Design review: a nanobody against chorismate mutase

A methionine at the end of a helix, among hydrophobic and charged neighbours, marks the site considered here on chorismate mutase from an Actinomycetota bacterium. The binder is a 113-residue nanobody. All structures and outcomes below are computed, and none is measured.

Target sequence: MRAIRGAITVTEDTPDEVVSATRLMLEDIIARNDLLPDDMVSLIFTATGDVTSQFPAVAAREMGLLGVPLLCATEIPVPGSLPMCVRVMLHAYMPVDAEVSHSYLREAVRLRDDLVDGGDAGGSANL

Starting nanobody: QVQLVESGGGLVQPGRSLRLSCAASGYSISNLYAAWYRQAPGKQRELVASITGDGDTDYADSVKGRFTISRDNGKNTVYLQMNSLKPEDTAVYYCNVFGNLYWGQGTQVTVSS

Numbering runs sequentially along each chain and follows no antibody scheme. The methionine is target M63. At the start, binder Y33 lies against it, and binder F98 fits between it and target I30, P37 and L65. Nearby, binder L101 rests on target E27, I30 and A31, while CDR2 meets target R61 and E62. Each variant is made from the best design so far, called the template, and is compared with it.

As for Y33K, the binder ends up with far worse predicted binding. In CDR1, Y33 both packs against target M63 and shares a backbone hydrogen bond with it. With lysine the model finds no reliable placement for the nanobody. A flexible, charged side chain is probably a poor substitute for a ring lying against methionine.

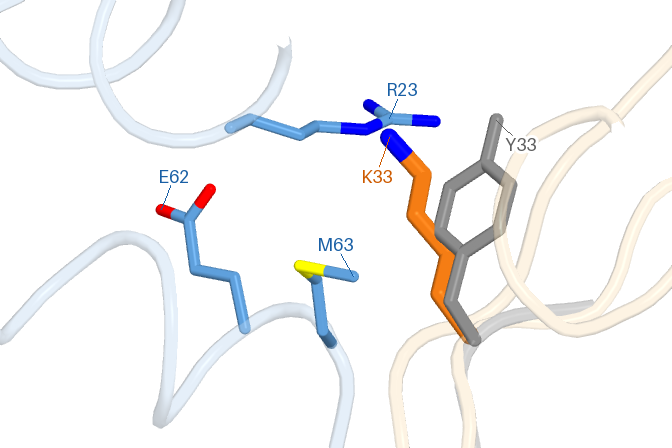
Y33K is laid onto the template's pose near target R23, E62 and M63, with the old side chain gray, the new one orange and target residues blue. Dashes in these pictures mark polar contacts in a single prediction; some don't hold up in repeat predictions, and the text doesn't count them.

Should the binder carry F98I, its predicted affinity falls sharply. The CDR3 phenylalanine occupies the hydrophobic patch of target I30, P37, M63 and L65, and the isoleucine variant has no dependable pose. Hydrophobicity alone seems insufficient, since a shorter, branched side chain may not span the surface that the ring covers.

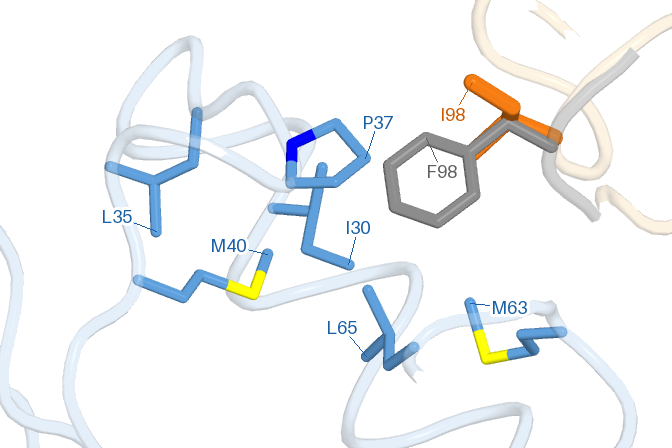
F98I is overlaid on the template's pose among target I30, L35, P37, M40, M63 and L65.

Against the template, L32W likely ties on modelled binding. This CDR1 leucine touches target G64, whereas tryptophan leans on target P37. The larger side chain appears to trade one contact for another, and the template keeps leucine.

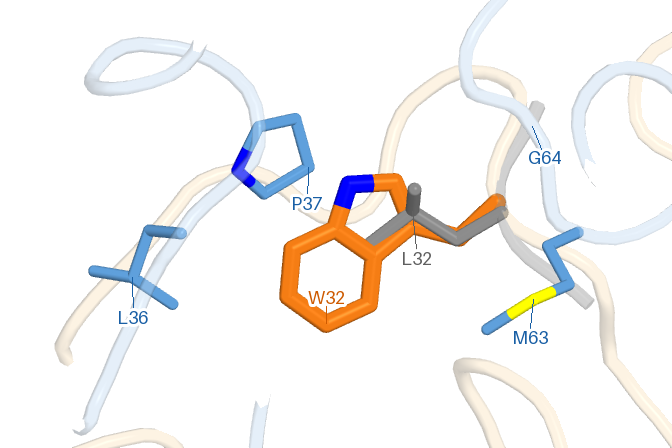
L32W is shown with target L36, P37, M63 and G64.

Y33F/G99D leaves the nanobody a stronger binder in the prediction. F33 keeps the packing and backbone bond with target M63 and also touches target R23. In CDR3, G99 only grazes target R23 and E27, while D99 forms a salt bridge with R23 and rests against M63. The bridge plausibly outweighs the like charge of nearby E27, although this variant does not separate the mutations. Binder L32 also gains contact with target P37. Both mutations enter the template.

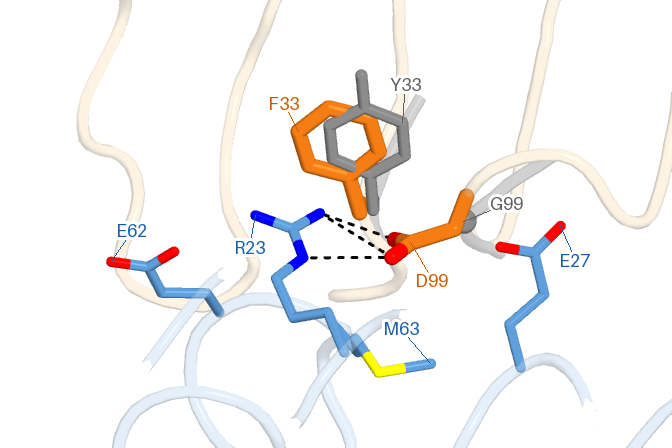
Y33F/G99D is shown with target R23, E27, E62 and M63.

According to the prediction, Y102W makes the binder far better at holding the target. The CDR3 tyrosine hardly reaches target L35 and L36, whereas tryptophan settles against L36. Its broader ring probably covers this loop leucine more fully. The gain comes even though binder Y27 stops packing against target D38, and W102 is carried forward.

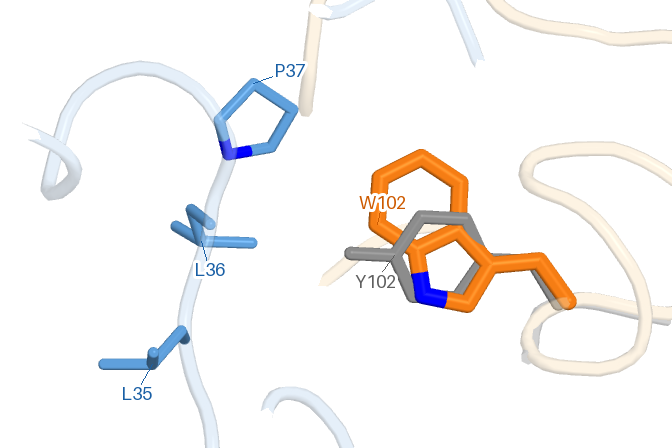
Y102W is shown with target L35, L36 and P37.

With G53K/D99G, the binder ends up binding far worse in the model. In CDR2, G53 shares a backbone hydrogen bond with target E62, but K53 loses it and merely brushes target L66. Removing D99 gives up the salt bridge to target R23 and the packing on M63. Binder N31, L32 and F33 also lose their respective contacts with target L66, G64 and R23, though binder N100 gains a backbone hydrogen bond to target E27. Either mutation could account for the decline.

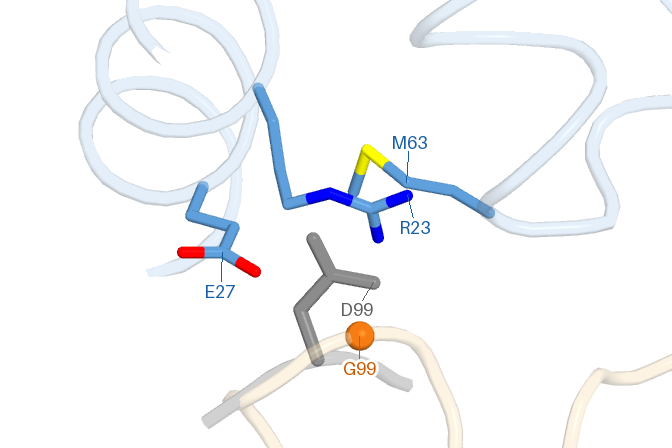
The D99G mutation is shown with target R23, E27 and M63.

Should the binder carry Y27W/D54N, its computed affinity drops steeply. In CDR1, Y27 lies on target L36 and P37 and hydrogen bonds to both the backbone and side chain of target D38. In CDR2, D54 starts out in a salt bridge with target R61, but in this template it only skims R61 and L66. The variant cannot be placed with confidence. Loss of the tyrosine hydroxyl is a reasonable suspect, but it is not tested alone.

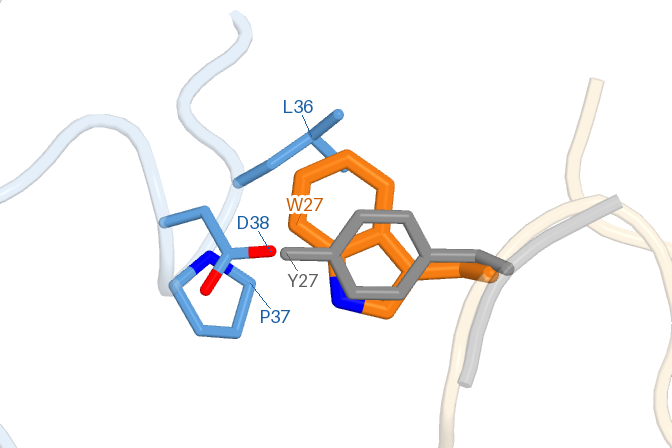
Y27W is laid onto the template's pose beside target L36, P37 and D38.

Against the template, N31V/W102E likely loses on predicted binding, and by a wide margin. In the template, N31 of CDR1 contacts target L66 and W102 covers target L36. The variant yields no trustworthy pose. Glutamate would be a poor partner for a leucine, though the valine may share responsibility.

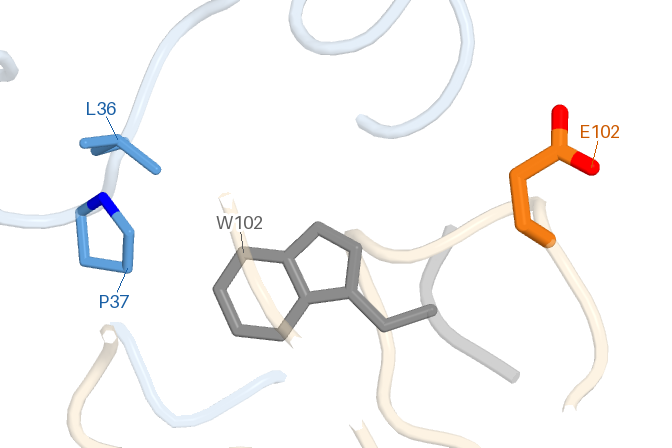
W102E is overlaid on the template's pose beside target L36 and P37.

F33K/T52D is predicted to leave the nanobody a much weaker binder. F33 engages target R23 and M63, and T52 in CDR2 rests against target E62, but neither replacement keeps a stable contact. Binder N31 and L32 also let go of target L66, P37 and G64. Each mutation brings like charges together, lysine near R23 and aspartate near E62, which may help unseat the loops.

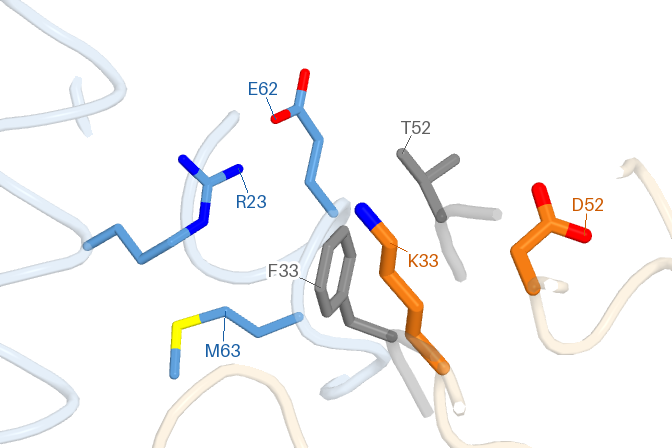
F33K/T52D is shown with target R23, E62 and M63.

According to the prediction, N100G makes the binder worse at holding the target. N100 in CDR3 lies against target E27, which glycine scarcely reaches. The cost may come from that lost contact, from added loop flexibility, or from both.

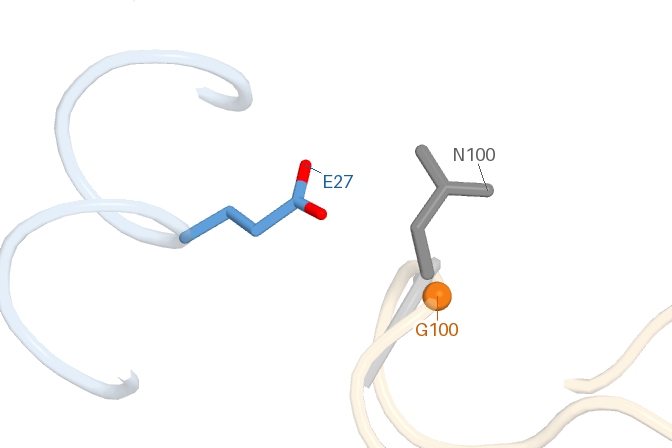
N100G is shown with target E27.

As for T52K/G53T, modelled binding ends up worse. K52 replaces threonine's packing on target E62 with a salt bridge. T53 touches target G64 and L66 but lacks glycine's backbone bond to E62, and binder D99 now presses against target E27, another acid. The new contacts look attractive in CDR2, yet they may not repay the loss of the backbone bond.

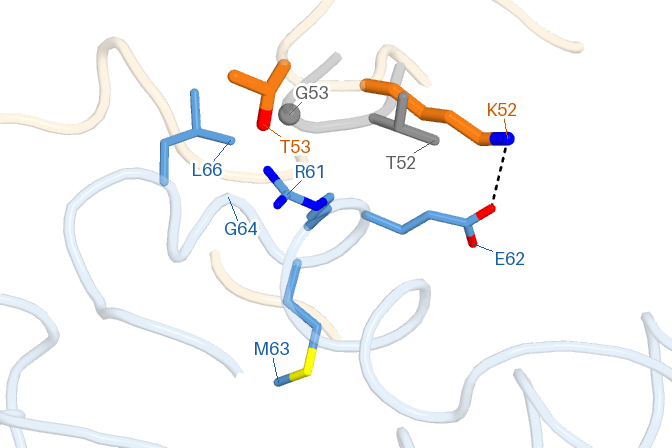
T52K/G53T is shown with target R61, E62, M63, G64 and L66.

Should the binder carry F33K alone, its expected affinity falls a long way. Lysine keeps neither the ring's packing on target R23 and M63 nor the backbone bond with M63. Binder N31 and L32 again lose their contacts, although binder Y27 regains its packing on target D38. The lysine is thus damaging without T52D, which suggests that the ring helps seat the neighbouring stretch of CDR1.

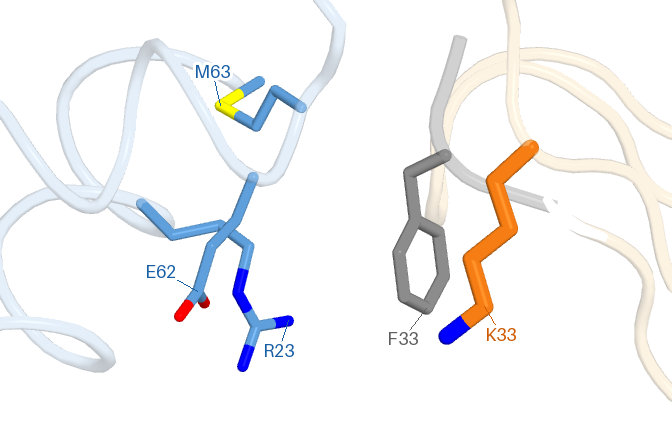
F33K is shown with target R23, E62 and M63.

Against the template, F98P is predicted to lose heavily on binding. F98 here sits on target I30, P37 and L65, and with proline the model settles on no convincing complex. Proline removes the ring, as isoleucine does, and may also distort the CDR3 backbone.

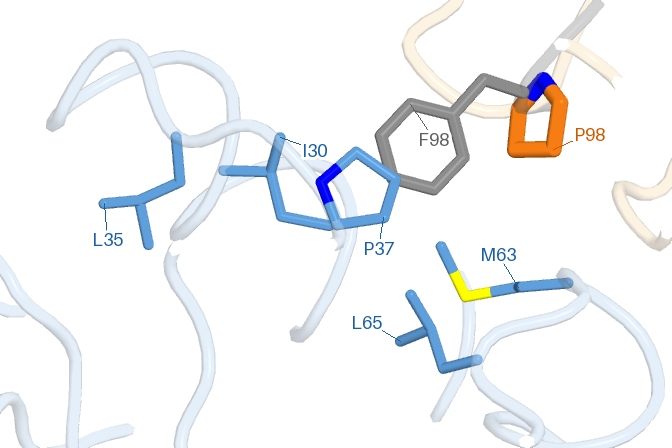
F98P is laid onto the template's pose among target I30, L35, P37, M63 and L65.

G53S leaves the nanobody a far weaker binder in the model. Serine loses the backbone bond with target E62 and makes only glancing contact with target L66. Lysine and threonine lose the same bond, so it may depend on a backbone shape or close approach that only glycine permits. The contacts do not settle why the loss is milder with T52K/G53T, though that variant's added interactions may compensate in part.

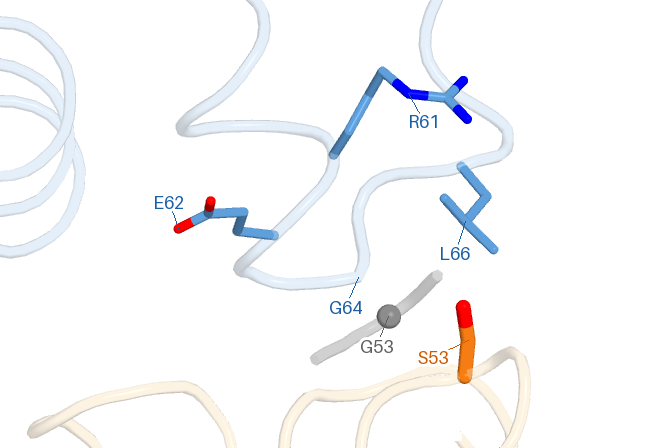
G53S is shown with target R61, E62, G64 and L66.

According to the prediction, F33K/W102Y makes the binder far worse at holding the target. It removes the ring on target R23 and M63 along with the tryptophan on target L36, and no reliable pose emerges. This agrees with the earlier comparisons at each position alone.

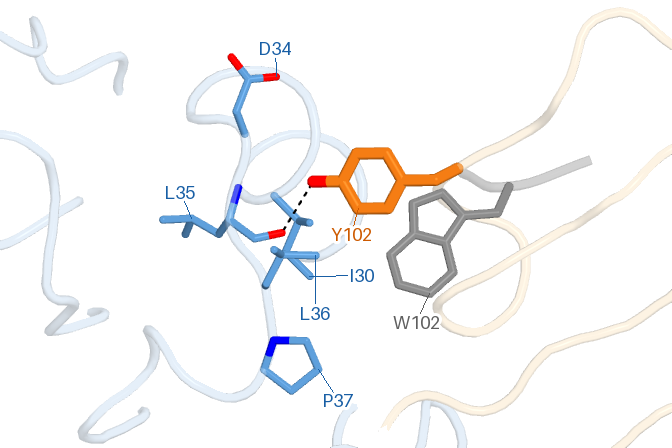
The W102Y mutation is shown with target I30, D34, L35, L36 and P37.

With F33Y/D54Q, the binder ends up with better predicted binding. Y33 makes the same contacts with target R23 and M63 as phenylalanine, including the backbone bond. Q54 packs against target R61, which aspartate only skims. Glutamine's extra reach is a plausible explanation, but the restored hydroxyl may also contribute. Both mutations pass into the template.

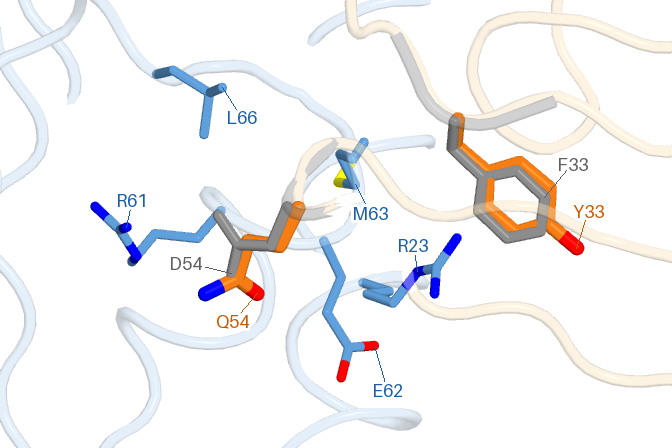
F33Y/D54Q is shown with target R23, R61, E62, M63 and L66.

Should the binder carry Y33K/T52D, its predicted affinity falls greatly. Y33's hold on target R23 and M63 and T52's contact with target E62 disappear, with nothing lasting in their place. Binder N31 and L32 lose target L66, P37 and G64. The likely causes are again a missing ring and poorly placed charges, and the template is unchanged.

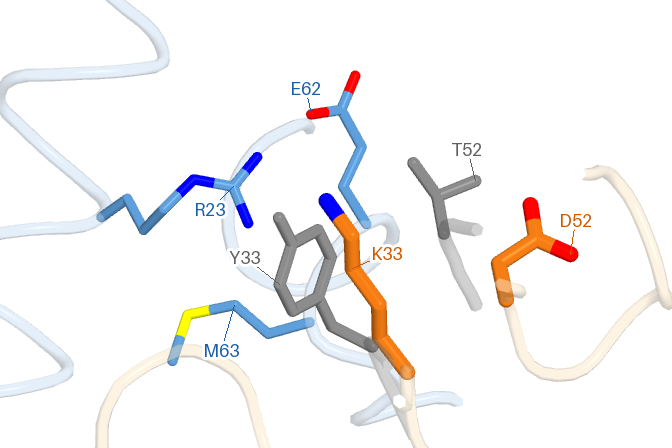
Y33K/T52D is shown with target R23, E62 and M63.

The best design overall is the template produced by F33Y/D54Q. Because position 33 has returned to tyrosine, it differs from the start by D54Q/G99D/Y102W. Its predicted binding is far better than that of the starting nanobody, and its interface is modelled with confidence.

Final nanobody: QVQLVESGGGLVQPGRSLRLSCAASGYSISNLYAAWYRQAPGKQRELVASITGQGDTDYADSVKGRFTISRDNGKNTVYLQMNSLKPEDTAVYYCNVFDNLWWGQGTQVTVSS

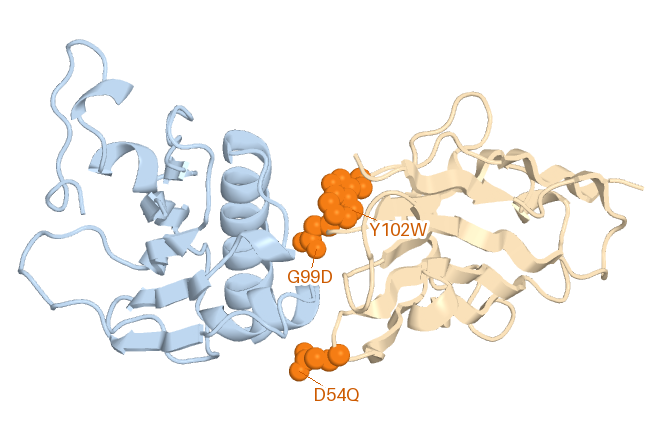
The whole final complex is shown with the target pale blue, the binder pale orange and the side chains of D54Q/G99D/Y102W as orange spheres.

The predictions favor a binder that covers this site's hydrophobic surface with aromatic rings: tyrosine or phenylalanine at 33 against target M63, phenylalanine at 98 over target I30, P37 and L65, and tryptophan at 102 on target L36, the clearest gain from a single mutation. They also favor glycine at 53, which preserves the backbone bond to target E62, and asparagine over glycine at 100, beside target E27. Aspartate at 99 facing target R23, glutamine at 54 reaching target R61 and tyrosine at 27 bonding to target D38 all belong to the preferred design, though their support comes only from paired mutations. Binder position 32 accepts either leucine or tryptophan.

The predictions disfavor lysine at binder position 33, isoleucine or proline at 98, and every side chain tried at 53, even a small one. Acidic residues at 52 and 102 appear only in paired variants that fare badly, so they are best avoided too. A new salt bridge or extra packing looks most promising when the aromatic contacts and the backbone bonds to target E62 and M63 stay intact.